# Designing a nanobody against the acidic face of AcpP

The acyl carrier protein AcpP poses an awkward chemical problem: its hydrophobic side chains lie among many carboxylates, which are costly to pull out of water. At this site, Leu38 and Val41 sit near Asp36, Asp39 and Glu42, while Ile30 and Leu64 accompany a second acidic patch of Asp57, Asp58 and Asp61. A binder has to cover the greasy parts without stranding the charges.

All structures here are computed, and every verdict on binding comes from those models rather than from measurement.

Target sequence: MSDIAERVKKIVIDHLGVDAEKVSEGASFIDDLGADSLDTVELVMAFEEEFGVEIPDDAADSILTVGDAVKFIEKAQA

Starting nanobody: EVQLVESGGGLVEAGGSLRLSCVASGLTFSNYEMAWFRQVPGQEREFVSHITSRDDRTYYADSVKGRFTISRDNAKNAMYLQMNELKPDDTAVYYCAAALRPFISIRLPRNYDFWGQGTQVTVSS

The two are predicted to dock like this:
């Protein structure tokens, strides 16, 4: 698991209060992890702060799974 | 058939207050993500506030935070926007909006499925 993936997972666990074993890269924030619309806003803000990236609303709209978030952050920091 | 009807708009002096209402038919607010947007002619709709379908958690645009309060009364199938300390920059048509499911990017109008007709708020200086 990459450093970015581990840090994303920790943020998701802390913000959603879910079991770590549920937080796979394929897990959907809404459908699998039970996030509501504000949970997703908070997650995006936490990702921006942790990784020093900007996630515009149009880009965030496509970040549906944990893996989507990891891929976006990897690209934005590359 | 789903209908959202806003009311409570009007003319108010700067520093004043208004309370907007949104009443729904054809849907049950407790099952829907709800929001307020506003629009000045010639501009895109601007996000104002959101209230979640579960737990009634709220979120506000920075420009209105601390001055506006969104709330919901599921018994009346109604949503409200209490607007205090109004400024001329708050002048706009205010729309209520609803979405069938939770989604990411609550500030994007395209993620909301149902819209009211709008109510005019005019704040004089």
């Amino acid at each position: 698991m990459s450093d970015i993936a581990e840090r994303v997972k920790k943020i998701v666990i802390d913000h959603l209060g879910v079991d770590a074993e549920k937080v796979s890269e394929g897990a959907s924030f809404i459908d699998d992890l039970g996030a509501d619309s504000l949970d997703t806003v908070e997650l995006v803000m936490a990702f921006e702060e942790e990784f020093g990236v900007e996630i515009p609303d149009d880009a965030a709209d496509s970040i549906l799974t944990v893996g989507d978030a990891v891929k976006f952050i990897e690209k934005a920091q590359a | 058939e789903v209908q959202l009807v806003e009311s409570g708009g009007g003319l108010v002096e700067a520093g004043g207050s208004l309370r907007l209402s949104c009443v729904a038919s054809g849907l049950t607010f407790s099952n829907y993500e709800m929001a307020w947007f506003r629009q000045v002619p010639g501009q895109e709709r601007e996000f104002v506030s959101h209230i979640t379908s579960r737990d009634d958690r709220t979120y506000y645009a920075d420009s209105v935070k601390g001055r506006f309060t969104i709330s919901r009364d599921n018994a009346k199938n109604a949503m409200y926007l209490q607007m205090n300390e109004l400024k001329p920059d708050d002048t706009a048509v205010y729309y209520c909006a609803a979405a069938l499911r939770p989604f990411i990017s609550i500030r994007l109008p395209r993620n909301y499925d149902f819209w009211g007709q709008g109510t005019q708020v005019t704040v004089s200086s």

Numbering is sequential along each chain and follows no antibody scheme. In the starting model, the nanobody's CDR2 faces the target's Asp36 and Leu38, while CDR3 reaches from Ser37 across to Asp61. Each mutant carries one substitution in the nanobody and is compared with the baseline, the best design up to that point.

## CDR3 and CDR2 around the target's Ser37 and Leu38

L100A, in CDR3, gives a predicted gain and becomes the baseline. Neither leucine nor alanine makes steady contact with AcpP, so the effect is probably indirect, perhaps a resettling of the loop. Nearby, the binder's Ile104 gains a backbone hydrogen bond to the target's Thr40 and loses its packing against Leu64.

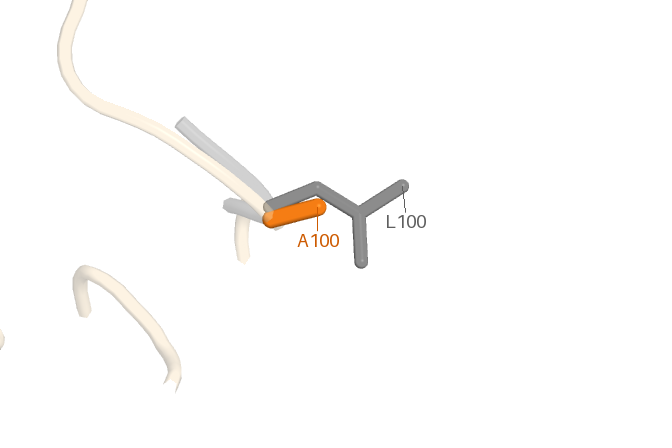
L100A, with the old side chain gray and the new one orange; target residues are blue in these close-ups, but none is near enough to appear here. In every panel, a dashed line is a polar contact in that particular model; only those that persist from model to model count as bonds in the text.

T52L, in CDR2, is predicted to impair binding severely. The threonine rests against the target's Leu38, whereas the leucine mutant yields no reliable model of the complex. A hydrophobic neighbor might seem to invite leucine, but there may be too little room for it.

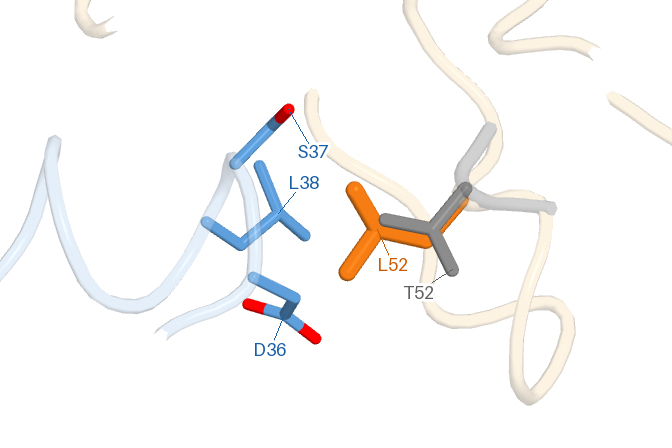
T52L laid onto the earlier design's pose, beside the target's Asp36, Ser37 and Leu38.

F103L, in CDR3, is favored by the calculation and is carried forward. The phenylalanine's backbone hydrogen-bonds to the target's Ser37; with leucine, the backbone also bonds to Thr40, though the binder's Ile104 loses contact with Ala60. The smaller, more flexible side chain plausibly lets the main chain sit better against this helix.

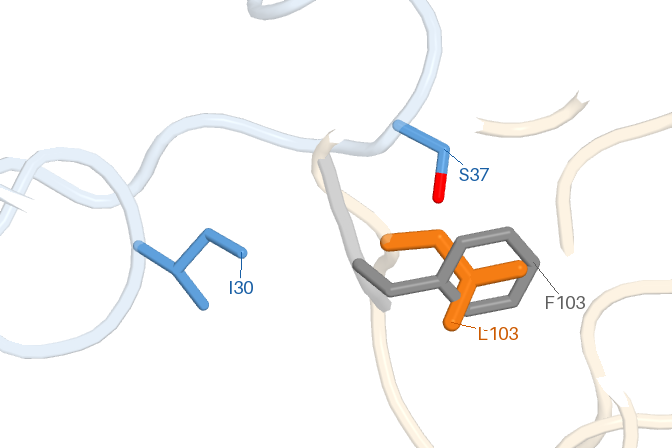
F103L with the target's Ile30 and Ser37.

T52N underperforms in silico, so threonine stays. Asparagine keeps the contact with the target's Leu38 and adds packing and a hydrogen bond to Asp36. However, the binder's Asp55 now lies close to that same Asp36, and repulsion between the carboxylates may outweigh the new bond.

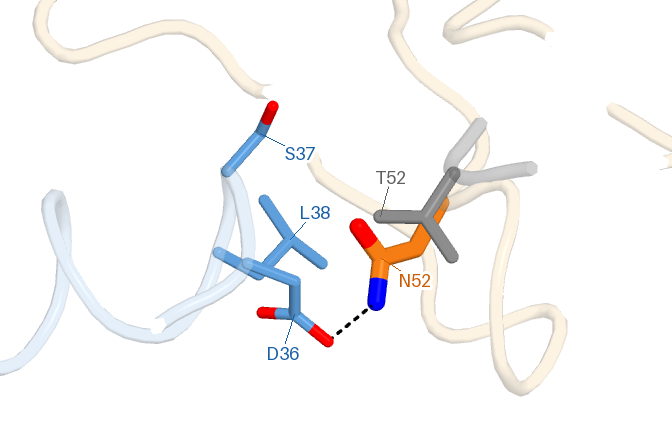
T52N with the target's Asp36, Ser37 and Leu38.

## CDR3 beside the target's Asp57 and Asp61

L108I brings a predicted loss and is dropped. Both isomers pack against the target's Asp57 and Asp61, and the binder's Arg54 even gains a hydrogen bond to the backbone of AcpP's Gly34. The contacts do not explain this result.

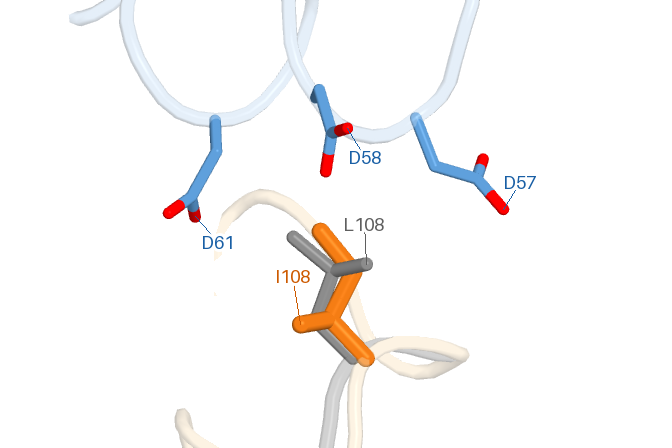
L108I with the target's Asp57, Asp58 and Asp61.

## The surface from the target's Ile30 to Glu42

H50V, in CDR2, is disfavored by the calculation. Histidine only grazes the target's Ser37 and Leu38, and valine grazes Leu38 alone. The binder's Arg54 gains a bond to the target's Gly34 backbone, plus packing and a salt bridge with Asp36, yet the design still falls behind. Histidine may help fill space or support the neighboring loops, and it is retained.

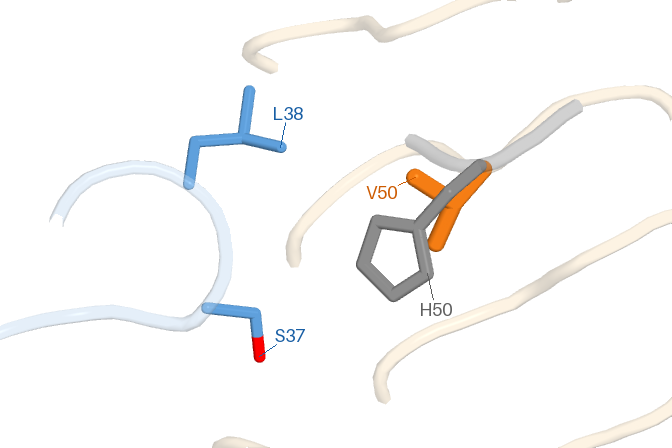
H50V with the target's Ser37 and Leu38.

With L103T, the CDR3 loop takes a predicted loss, and leucine remains. The backbone bond to the target's Ser37 survives, but the one to Thr40 disappears. A new salt bridge from the binder's Arg101 to AcpP's Asp31 and renewed packing of Ile104 on the target's Leu64 do not make up the difference. A short, beta-branched residue may hold this backbone less suitably.

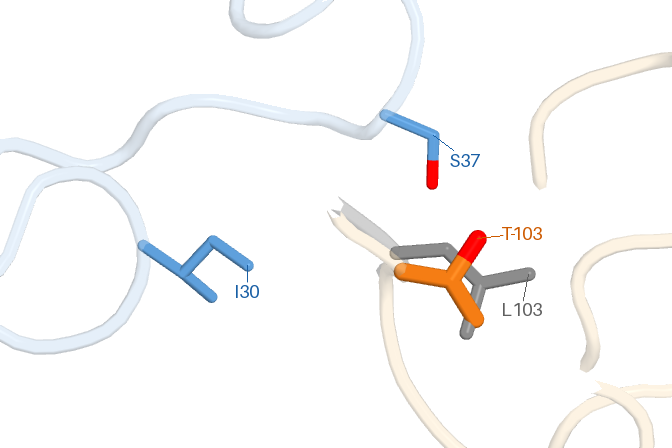
L103T with the target's Ile30 and Ser37.

P102G, also in CDR3, is predicted to impair binding and is discarded. Proline packs against the target's Ile30 and Asp36, while glycine merely brushes Ile30 and Ser37. Removing the ring takes away nonpolar surface and probably loosens the loop just before its backbone hydrogen bonds.

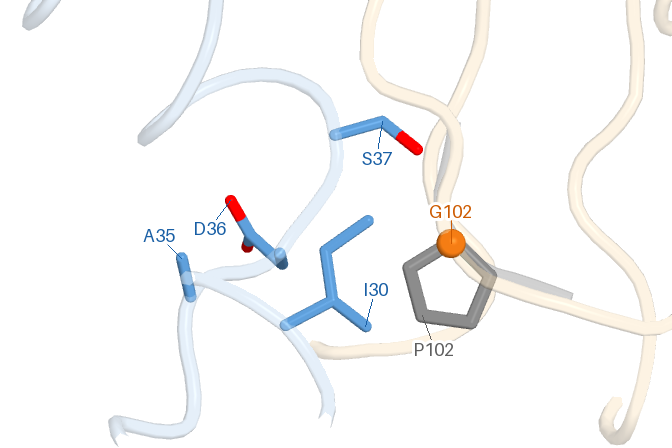
P102G with the target's Ile30, Ala35, Asp36 and Ser37.

R54S, in CDR2, leaves predicted binding essentially unchanged and is not adopted. In this baseline the arginine only skims the target's Gly34 and Asp36, and serine skims Asp36. With so little contact to lose, a small polar residue seems an adequate replacement.

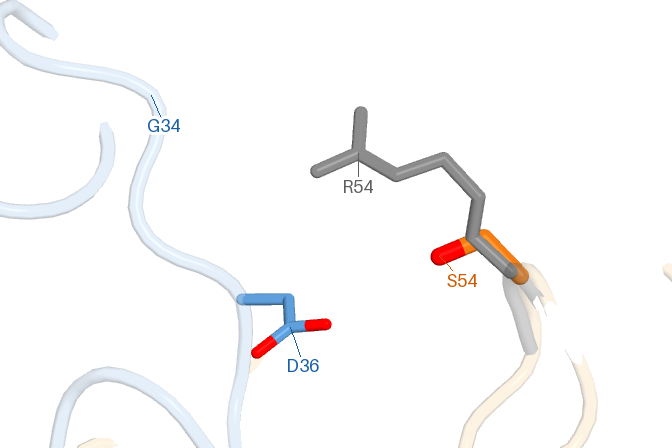
R54S with the target's Gly34 and Asp36.

R57I, in the same loop, causes a large predicted loss. The binder's Arg57 forms salt bridges with the target's Asp36, Asp39 and Glu42 while packing against Leu38; with isoleucine, no dependable bound arrangement emerges. Arginine suits this mixed patch because its hydrocarbon stem can cover a leucine while its charged tip meets the acids. Isoleucine offers only the hydrocarbon, and arginine stays.

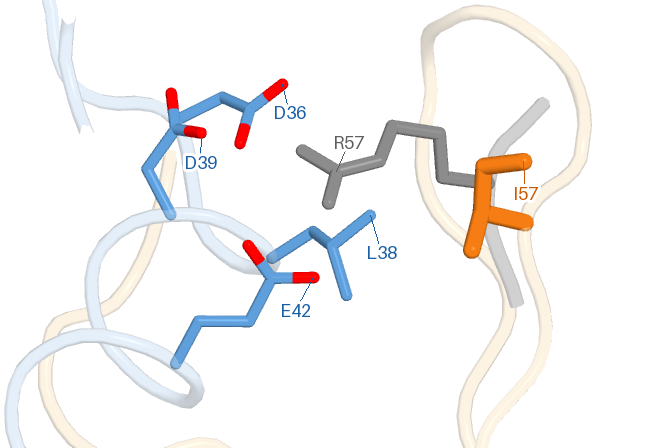
R57I with the target's Asp36, Leu38, Asp39 and Glu42.

## The acidic patch under CDR3

L108Q underperforms the baseline in silico. Glutamine keeps the packing on the target's Asp57 and hydrogen-bonds to Asp58, but gives up leucine's contact with Asp61. The binder's Ser105 also loses its bonds to the backbone of Asp57 and Asp61 and its packing on Asp61, while Ile104 regains the target's Ala60. The new polar contact appears to cost the loop its seating, so leucine is kept.

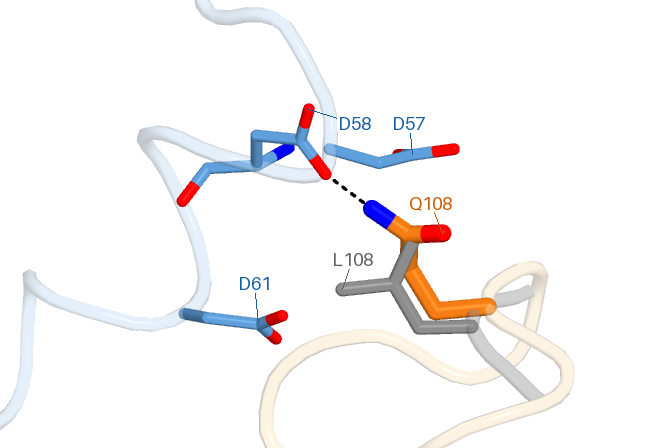
L108Q with the target's Asp57, Asp58 and Asp61.

## Binder residues near the target's Ser37

L103Y is strongly disfavored by the calculation. Leucine supports backbone bonds to the target's Ser37 and Thr40, whereas the tyrosine mutant cannot be placed on AcpP with confidence. Alongside the phenylalanine and threonine results, this suggests a preference for a medium-sized aliphatic residue, with tyrosine's ring and hydroxyl too much to accommodate.

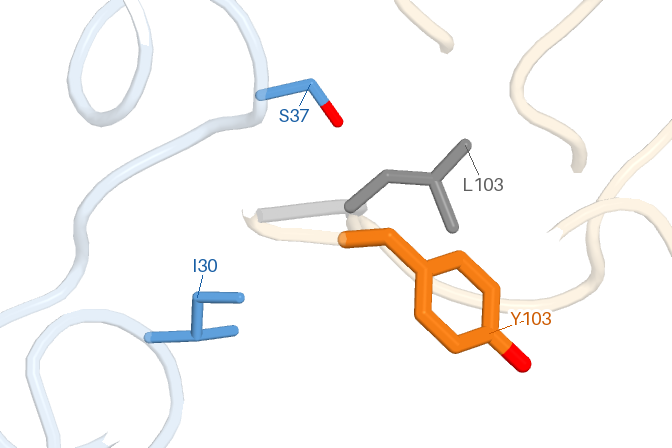
L103Y with the target's Ile30 and Ser37.

For H50E, the result is a large predicted loss. Glutamate, like histidine, makes only glancing contact with the target's Ser37 and Leu38, while the binder's Ile104 trades packing on Thr40 for Leu64. Both replacements remove the histidine ring, but this one also brings negative charge toward an acidic protein, which may explain why it fares worse than valine. Histidine stays.

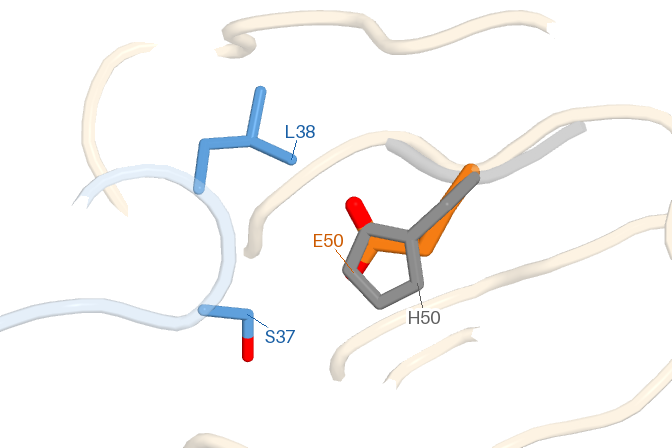
H50E with the target's Ser37 and Leu38.

## The middle of CDR3

S105R is predicted to weaken binding sharply and is rejected. Serine hydrogen-bonds to the backbone of the target's Asp57 and Asp61 and packs on Asp61; arginine leaves no trustworthy model of the complex. Positive charge looks attractive here, but serine lies close to the target's main chain, where a long side chain probably cannot fit.

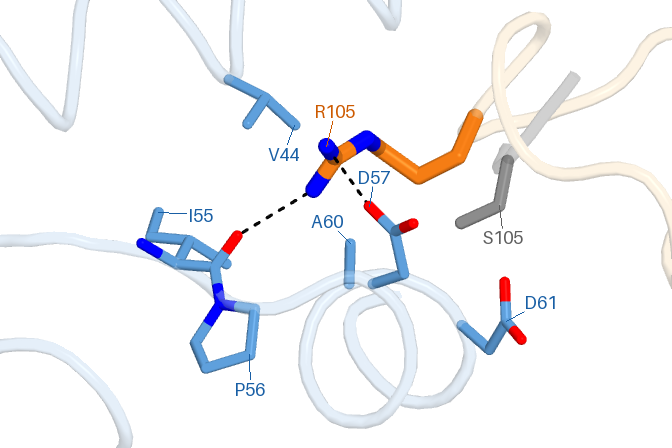
S105R with the target's Val44, Ile55, Pro56, Asp57, Ala60 and Asp61.

I104L outperforms the baseline in silico and replaces it. Both residues pack on the target's Ile30 and Asp61 and make a backbone bond to Thr40, but leucine exchanges packing on Thr40 for Leu64. Branching farther from the backbone may help it span Ile30 and Leu64. Elsewhere, the binder's Arg54 gains a bond to the target's Gly34 backbone, while Ser105 loses its bonds to the Asp57 and Asp61 backbone, so those are evidently dispensable in this setting.

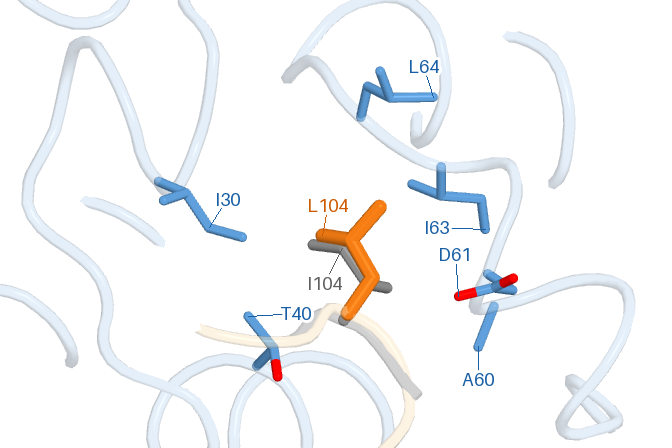
I104L with the target's Ile30, Thr40, Ala60, Asp61, Ile63 and Leu64.

## CDR2 at the target's Asp36

T52N, now made in the baseline containing Leu104, is disfavored by the calculation and again set aside. Asparagine adds packing and a hydrogen bond with the target's Asp36 to threonine's Leu38 contact, and the binder's His50 now packs on Leu38 too. Once more the binder's Asp55 approaches Asp36, which supports charge repulsion as an explanation.

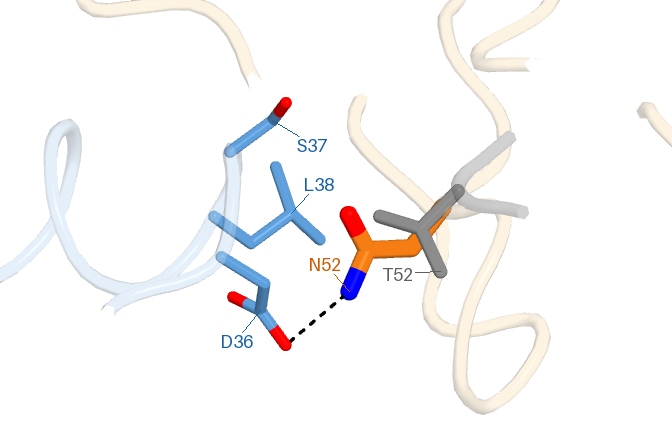
T52N in the newer baseline, with the target's Asp36, Ser37 and Leu38.

R54I underperforms badly in silico, so arginine is kept. In this baseline it hydrogen-bonds to the target's Gly34 backbone and forms a salt bridge with Asp36; the isoleucine mutant has no credible docked structure. Serine was tolerated when arginine was less engaged, so the loss could reflect the changed baseline, a bulky nonpolar group beside a carboxylate, or both.

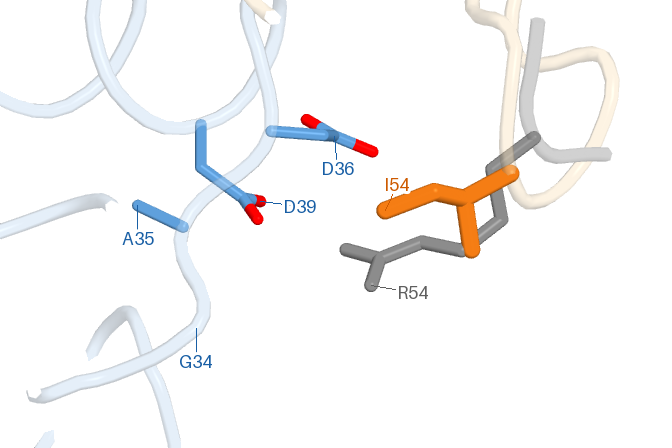
R54I with the target's Gly34, Ala35, Asp36 and Asp39.

## CDR3 over the target's Asp57

L108P makes no appreciable difference to predicted binding, and the baseline stands. Proline keeps leucine's contact with the target's Asp57 but not with Asp61, and the binder's Ser105 shifts its packing from Asp61 to Asp57. The binder's Arg54 adds a salt bridge to AcpP's Asp39, and Pro102 packs on Asp36. These changes may offset one another. Since proline is tolerated and isoleucine is not, hydrophobicity alone cannot explain this position.

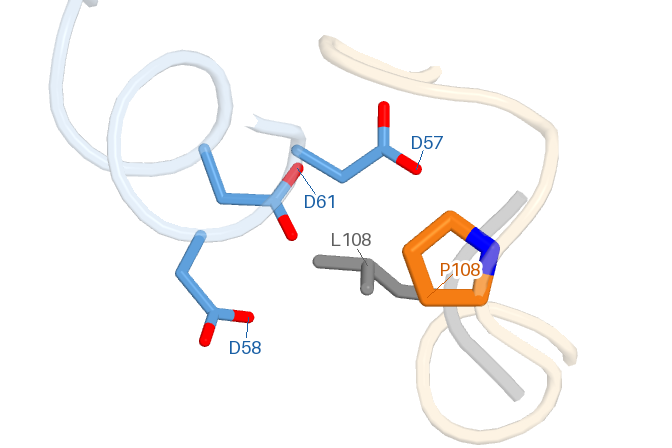
L108P with the target's Asp57, Asp58 and Asp61.

## What AcpP asks of a binder

The best design combines L100A, F103L and I104L, all in CDR3. It shows a large predicted gain over the starting nanobody, although its modelled interface is only moderately confident.

Final nanobody: EVQLVESGGGLVEAGGSLRLSCVASGLTFSNYEMAWFRQVPGQEREFVSHITSRDDRTYYADSVKGRFTISRDNAKNAMYLQMNELKPDDTAVYYCAAAARPLLSIRLPRNYDFWGQGTQVTVSS

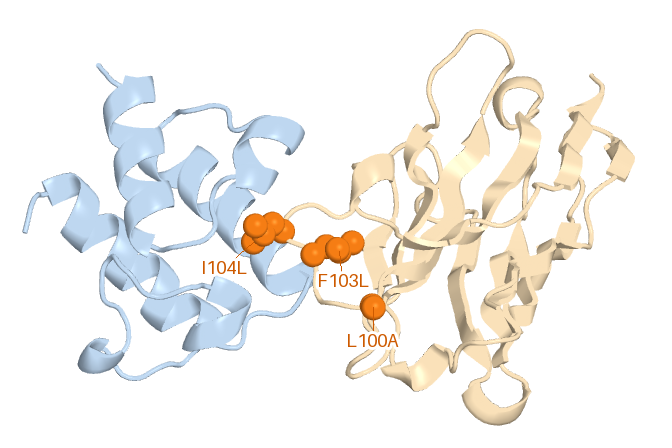
The final complex, with AcpP pale blue, the nanobody pale orange and the side chains that differ from the start as orange spheres.

The predictions favor a closely fitted CDR3 with positive charge on either side. In the binder, Pro102 covers the target's Ile30, leucine at 103 accompanies backbone bonds to Ser37 and Thr40, and leucine at 104 reaches Ile30 and Leu64. Alanine is preferred to leucine at 100, serine to arginine at 105, and leucine or proline serves at 108.

In CDR2, the calculations favor histidine at 50, compact threonine at 52 and arginine at 57, which serves both the target's Leu38 and the acids around it. Position 54 appears to suit a polar residue, with arginine able to engage Gly34 and Asp36.

Other contacts persist in the models but are untested by substitution. The binder's Glu33 bonds to the target's Ser37, Tyr59 covers Leu38 and Val41, and Ile106 packs on Ser37 and Val41. The binder's Arg107, Arg110 and Asn111 meet the target's Asp57, Asp58 and Asp61 patch.

The predictions argue against extra bulk at binder positions 52 and 105, aromatic rings or threonine at 103, glycine at 102, isoleucine in place of the CDR2 arginines, and carboxylates brought near the target's Asp36 to Leu38 stretch. On this surface, an added hydrogen bond or positive charge is unlikely to help unless the side chain also fits.